A lysine on a loop of the target, a DUF7282 domain-containing protein from Halomonas, marks this site: acidic side chains of a 94-residue helical minibinder gather around it. All structures and binding changes described here are computed, and none was measured at the bench.

Target sequence: MMLRYSLAAAALTFGLAGTAAAQSLEVSAQSAGDTATVDAVDVDEAAFVVVHESDAEGNIVAPASIGHAAVAAGVETAIRIPLEREVTAGERLFVMLHRDSGEPGVYEFGPGSVDVDPPMIREGKPVVRPVPVQ

Starting binder: SRKLPKTAAQARKKLEDFQREFEEIKARPSLKKAKDLYGRLLETALNAEIIVGTFEEEGIDSEEEERQYVELDAIGKESFALLDEIMRLIKRLQ

Computed backbone of the complex, before any changes:
Amino acid sequence: MMLRYSLAAAALTFGLAGTAAAQSLEVSAQSAGDTATVDAVDVDEAAFVVVHESDAEGNIVAPASIGHAAVAAGVETAIRIPLEREVTAGERLFVMLHRDSGEPGVYEFGPGSVDVDPPMIREGKPVVRPVPVQ
Amino acid sequence: SRKLPKTAAQARKKLEDFQREFEEIKARPSLKKAKDLYGRLLETALNAEIIVGTFEEEGIDSEEEERQYVELDAIGKESFALLDEIMRLIKRLQ
């Protein structure tokens, strides 16, 4: 009689915390002024939180933006974003996550410079939140 | 509603025009043209995804809206896939 171990142990489900990253972006309605506020971000890599404005039809304007802030991997809360202009009640803004793929902590994405810090894509979609200015 | 069917059809045509423009750029590479195409497609793709998100948030109340939603969602995903292809060309040309 011979018992041999099989390597069927490869079917072990360890319940490992996978490499699947939760990426989230929580943004509330904005106050008028020269600063945007983002409630929370949760990213698995260094990133930027970027504010895009609307055009006259209410559509997002991109690749140009009006403000950004760098965020580290993990959770950050209560993020303040200086804007290049004042925003007023009735405007619509779009807050979006971008990768930090160029010079660390330096946001370089924009017209003519789309090859660094591109939008974060999750499941084939950008991570973006439209928000009103009140 | 006439807006909903025309909107998806117009978005599909615009994506097809971008795809054709990208084929031209691949045939005669230009870093400037590739970056310009990327920006124009990105703006269009983001607006499609924002409309899709509005449907998801507010609900879909008819078969026509469902067809609009499904087609715009596909267009958005195809647009971001094309943006990835354009980015690979940009990286190669630099």

That lysine is the target's Lys125, which forms salt bridges with binder Glu49, Glu56 and Asp73. Nearby, the binder's second helix lays Leu42, Leu46 and Ile50 across a hydrophobic surface that includes target Ile60, Phe94, Met96, Phe109 and Pro126. All mutations are in the binder. Each variant is made from the best design so far and compared with it, and only improvements are carried forward.

True or false: relative to the starting design, R28E+E49M would favor binding.

Prediction: False; it would strongly disfavor binding. Binder Glu49 lies against target Lys125 and Pro126, and methionine cannot keep its salt bridge to the lysine. Binder Arg28, in a loop, has no steady target contact. Losing the charge pair is a plausible cause, but the variant cannot be placed reliably on the target, and the two mutations are not separated.

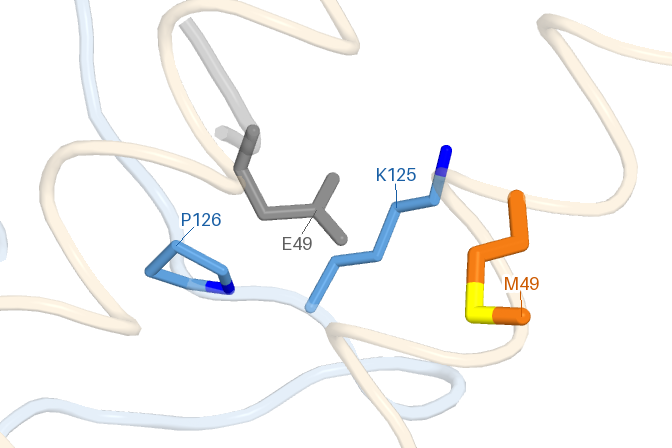
E49M near target Lys125 and Pro126, with the variant laid onto the earlier pose, the old side chain gray, the new one orange and target residues blue. Dashes in these pictures mark polar contacts in a single prediction; the text goes by what most predictions agree on, which may be fewer bonds.

Is the E43V+L46I variant expected to be a stronger binder?

Prediction: No, it binds about as well. In the second helix, Ile46 meets the same target residues as leucine: Ile60, Met96 and Pro126. Binder Val43 trades a hydrogen bond to the backbone of target Ala62 for nonpolar contact with that residue. These exchanges seem tolerable, although binder Ile50 loses touch with target Ile60.

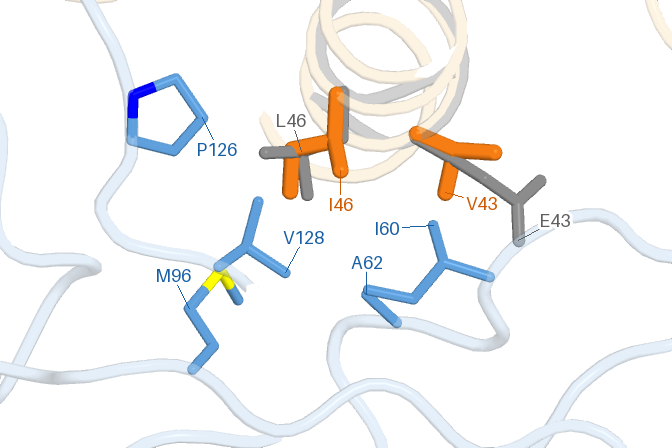
L46I and E43V near target Ile60, Ala62, Met96 and Pro126, with the old binder laid onto the new pose.

Does G39Y+N47D weaken modelled binding?

Prediction: Yes, greatly. Binder Asn47 rests on target Asn59 and hydrogen-bonds to the backbone of target Ile60; aspartate, lacking the amide donor, only grazes them. Binder Tyr39 reaches target Pro63, Pro111 and Val114, while binder Glu43 loses its hydrogen bond. Either the missing amide or the added bulk could be responsible.

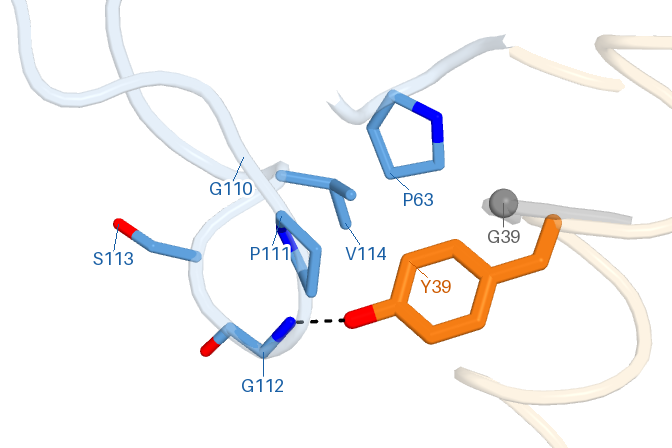
G39Y beside target Pro63 and the stretch from Gly110 to Val114.

True or false: P5S+G53D would favor binding to the target.

Prediction: True. In the second helix, Asp53 forms a salt bridge with target Lys125 where glycine had no steady contact, although binder Asp73 gives up its own bridge. Binder loop position 5 makes no lasting contact before or after, so the new charge pair is the likelier explanation. Both mutations are carried forward.

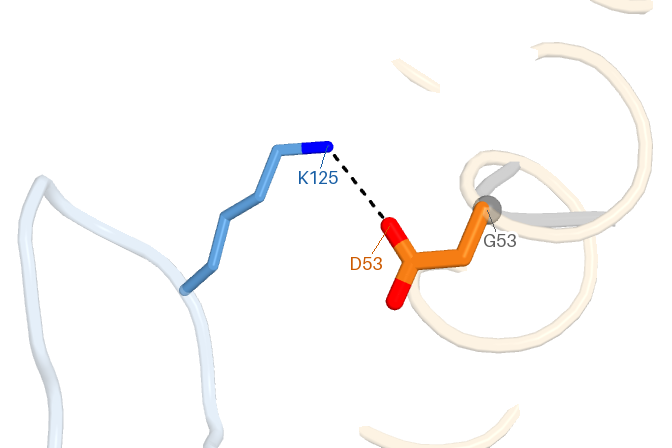
G53D and target Lys125, with the old binder laid onto the new pose.

Is the G59N+E66V variant predicted to bind more strongly?

Prediction: No, it is a far weaker binder. Binder loop position 59 stays off the target, and Glu66 in the third helix only brushes target Leu3 before its mutation. Yet the pose shifts, and target Lys125 loses binder Asp53 and Glu56 while regaining Asp73. The mutated residues' own contacts do not explain this.

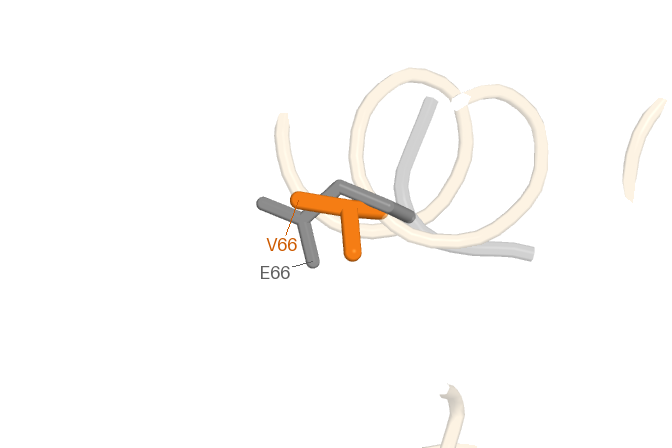
E66V, with the old binder laid onto the new pose and no target residue near enough to draw.

Does F80L+M87S weaken computed binding?

Prediction: No, binding looks unaffected. Both third-helix side chains shrink: position 80 nearly lets go of target Ile121 and Pro126, and position 87 leaves target Val114 and Asp115. In the shifted pose, binder Tyr38 reaches target Phe109, and binder Leu42 and Glu43 settle on target Ala62, which may compensate.

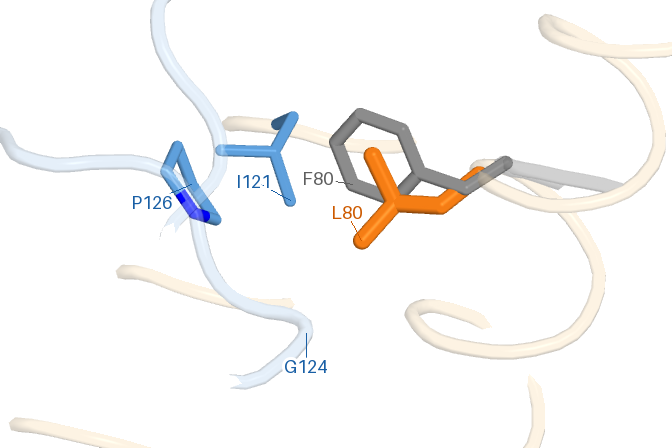
F80L near target Ile121, Gly124 and Pro126.

True or false: relative to the best design so far, A45W+T54E would favor binding.

Prediction: True. Both second-helix positions are newly drawn into the interface as the pose shifts. Trp45 lies against target Ile121, Lys125 and Pro126, whose aliphatic surfaces suit a broad ring, and Glu54 forms a salt bridge with target Arg92. This variant alone cannot divide the credit. Both mutations are kept.

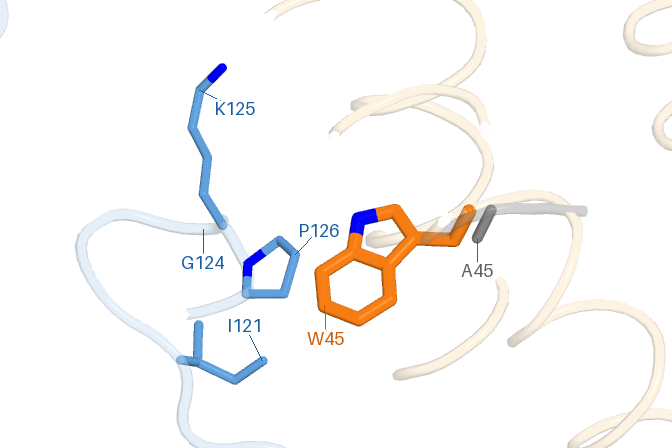
A45W with target Ile121, Gly124, Lys125 and Pro126.

Is G39N+F55S expected to make a stronger binder?

Prediction: No, a weaker one. Binder Asn39 presses on target Pro63, which glycine only skims, and position 55 has no steady contact either way. One helical turn from Asn39, binder Lys35 moves from target Val114 and Asp115 to Gly112, losing its salt bridge. As with tyrosine earlier, a side chain at 39 may disturb its neighbors.

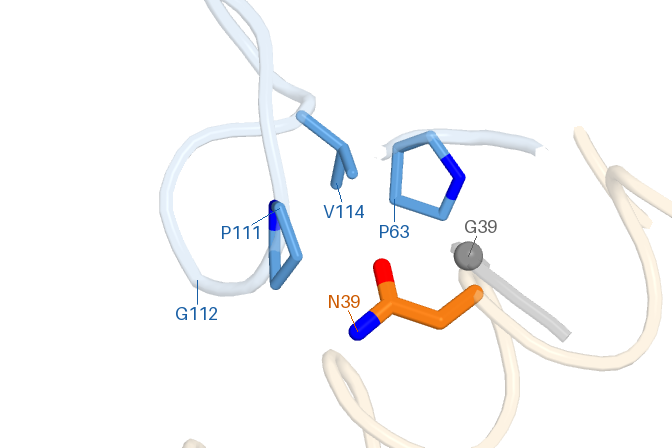
G39N among target Pro63, Pro111, Gly112 and Val114.

Does A48V+D61E weaken predicted binding?

Prediction: No, it looks unchanged. Neither alanine nor valine at binder position 48 engages the target, and binder loop residue Asp61 gives up only a glancing contact with target Met2. Modest changes away from the binding face appear to matter little here.

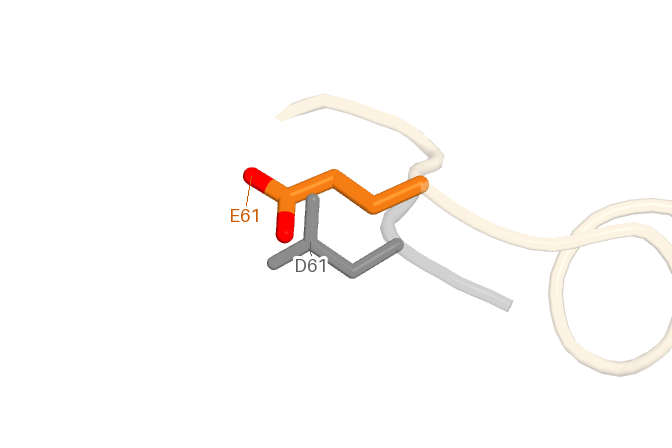
D61E, with the old binder laid onto the new pose and no target residue within drawing range.

True or false: E54A would favor binding.

Prediction: False; binding would be about the same. Alanine removes the salt bridge from binder Glu54 to target Arg92, and no other contact changes. That bridge therefore seems dispensable, which points to Trp45 as the main source of the gain from A45W+T54E. The best design so far retains Glu54.

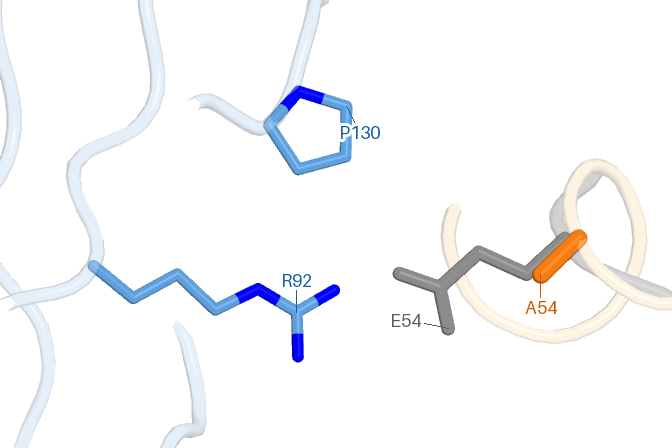
E54A near target Arg92 and Pro130.

Is the L46I+M87Y variant modelled as a stronger binder?

Prediction: No, it is weaker. Binder Ile46 keeps leucine's partners, and Tyr87 touches target Asp115 as methionine does. The pose shifts, however, parting binder Leu42 from target Pro63 and binder Ile50 from target Ile60. Since L46I is tolerated alongside E43V, the cost may come from the tyrosine or from the changed surroundings of Ile46.

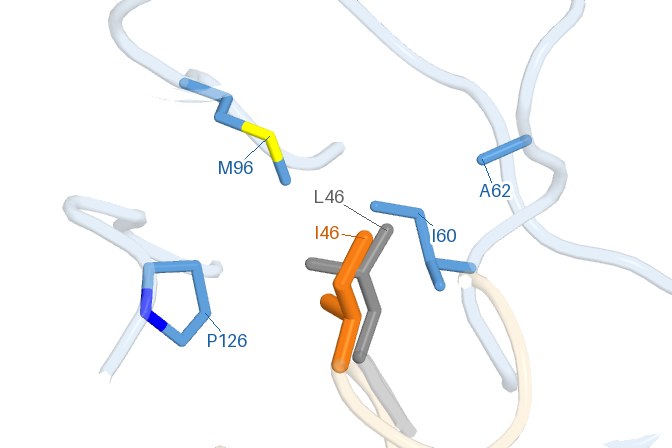
L46I with target Ile60, Ala62, Met96 and Pro126.

Does K35N+W45E weaken modelled binding?

Prediction: Yes, by a wide margin. Binder Glu45 keeps none of tryptophan's contacts with target Ile121, Lys125 and Pro126, and forms no bridge to the lysine despite its charge. In the shifted pose, binder Asn35 hydrogen-bonds to the backbone of target Val114, but the salt bridge to target Asp115 is gone. Losing the ring probably matters, though both mutations may contribute.

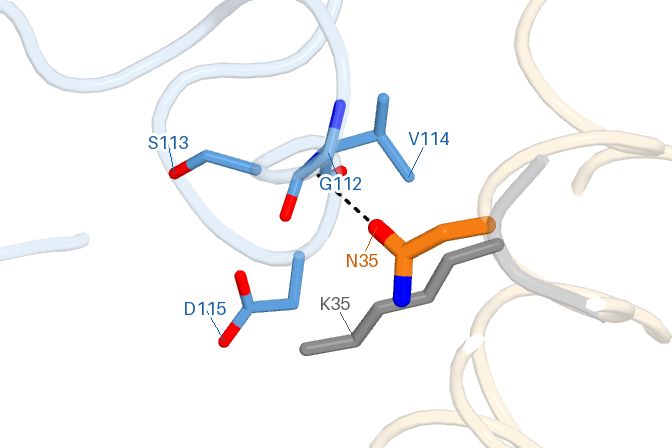
K35N beside target Gly112, Ser113, Val114 and Asp115.

True or false: relative to the best design so far, K6I would favor binding.

Prediction: True. In the binder's N-terminal loop, Lys6 has no steady target contact, and isoleucine only brushes target Asn59. However, binder Ser5, acquired earlier, now hydrogen-bonds to Asn59 through both backbone and side chain. Ile6 may help indirectly, by positioning the loop. It is carried forward.

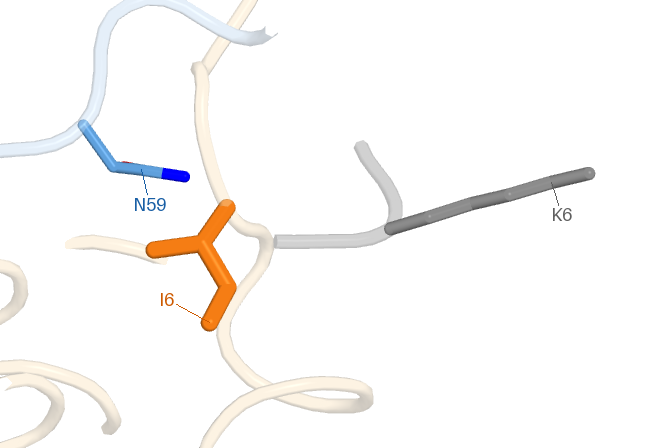
K6I and target Asn59, with the old binder laid onto the new pose.

Is the A74E variant expected to bind more tightly?

Prediction: No, about equally. This third-helix position does not engage the target with either side chain, so the added charge has no partner there. Elsewhere, binder Glu56 loses its bridge to target Lys125 and binder Phe80 meets target Gly124, with no evident net effect.

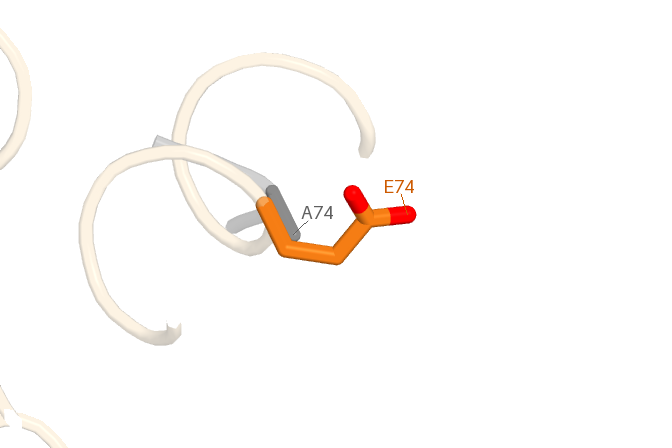
A74E, with no target residue close enough to show.

Does L42Y+L46W weaken computed binding?

Prediction: Yes, severely. Binder Tyr42 keeps target Phe109 and exchanges Pro63 for Pro119. Binder Trp46 retains leucine's partners and spreads onto others, including target His52 and His98. Meanwhile binder Glu49 loses its bridge to target Lys125, and binder Phe80 leaves target Ile121. The larger rings may overfill the center of the interface, so touching more residues need not mean fitting better.

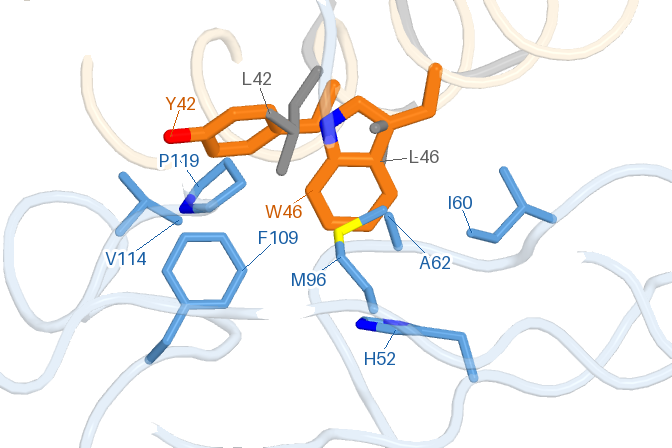
L46W and L42Y amid target His52, Ile60, Met96, Phe109 and Pro119.

True or false: L46I+N47R would favor binding to the target.

Prediction: False; it would strongly disfavor binding. Binder Arg47 stays against target Asn59 and gains a salt bridge to target Asp55, but forfeits the hydrogen bond to the backbone of target Ile60. Binder Ile46 keeps its partners while Ile50 again slips off that isoleucine. Both variants replacing Asn47 lose the hydrogen bond and fare far worse, suggesting that the short amide matters, although neither isolates it.

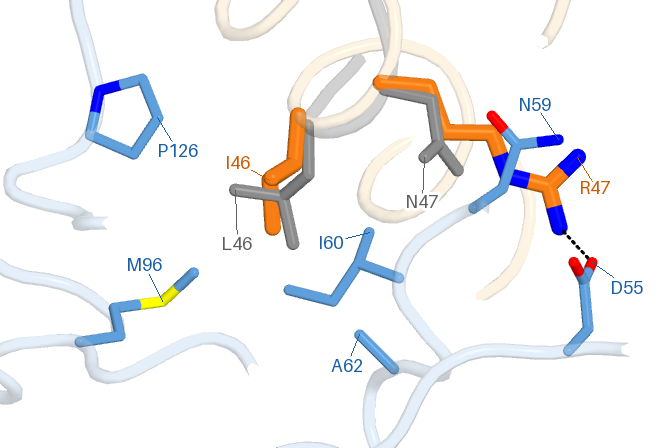
L46I and N47R near target Asp55, Asn59, Ile60, Met96 and Pro126.

Is the Q94M variant predicted to be a stronger binder?

Prediction: No, it binds about as well. The binder's C-terminal residue swaps a hydrogen bond with target Asp115 for simple packing against it. Chain ends are often mobile and exposed to water, which may explain why the exchange makes little difference.

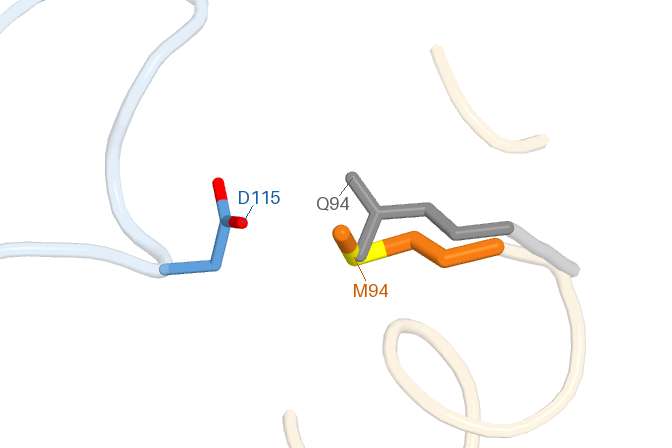
Q94M beside target Asp115.

Does K35L weaken modelled binding?

Prediction: No, binding looks unaffected. Binder Leu35 touches target Asp115 but loses lysine's salt bridge to it and the contact with target Val114. The charge thus seems optional, which suggests that the large loss with K35N+W45E comes mainly from removing Trp45. It also makes the broken Lys35 bridge an unlikely sole explanation for G39N+F55S.

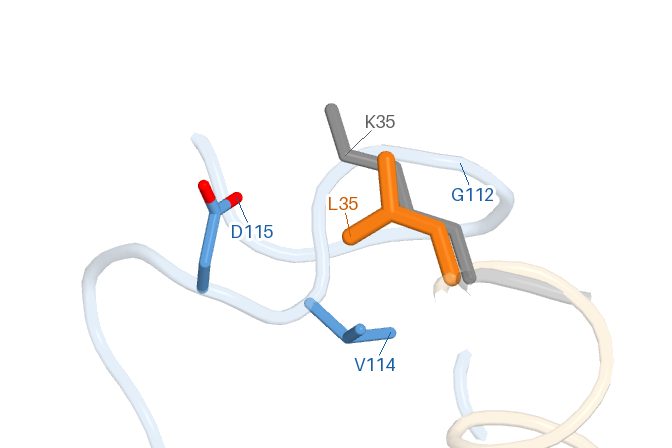
K35L near target Gly112, Val114 and Asp115.

The best design overall carries P5S+K6I+A45W+G53D+T54E. It is predicted to bind far better than the starting design, and its interface is modelled with confidence.

Final binder: SRKLSITAAQARKKLEDFQREFEEIKARPSLKKAKDLYGRLLETWLNAEIIVDEFEEEGIDSEEEERQYVELDAIGKESFALLDEIMRLIKRLQ

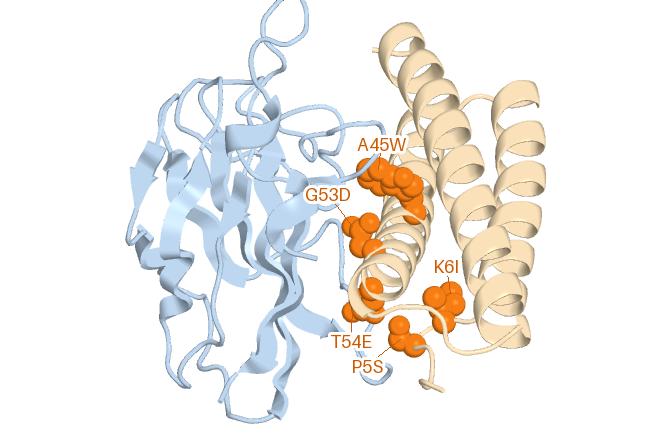
The whole final complex, with the target pale blue, the binder pale orange and side chains that differ from the start as orange spheres.

The predictions favor a binder whose second helix carries the interface with well-sized hydrophobic side chains. Leu42 lies on target Pro63 and Phe109, Leu46 on target Ile60, Met96 and Pro126, and Ile50 on target Ile60, Phe94 and Val128. A large aromatic ring suits position 45, where tryptophan covers target Ile121, Lys125 and Pro126.

Around that core, they favor acidic binder residues at 49 and 53 facing target Lys125, the amide of binder Asn47 bonded to the backbone of target Ile60, and an N-terminal loop with Ile6 beside a Ser5 that bonds to target Asn59. The salt bridges from binder positions 35 and 54 appear optional, and positions 43, 80 and 94 tolerate the replacements tried.

The changes to avoid, judging from paired mutations, are enlarging both central leucines to aromatics, adding a side chain at binder Gly39, and replacing binder Trp45, Asn47 or Glu49. Even mutations away from the interface, such as G59N+E66V, can shift the pose and sharply weaken predicted binding.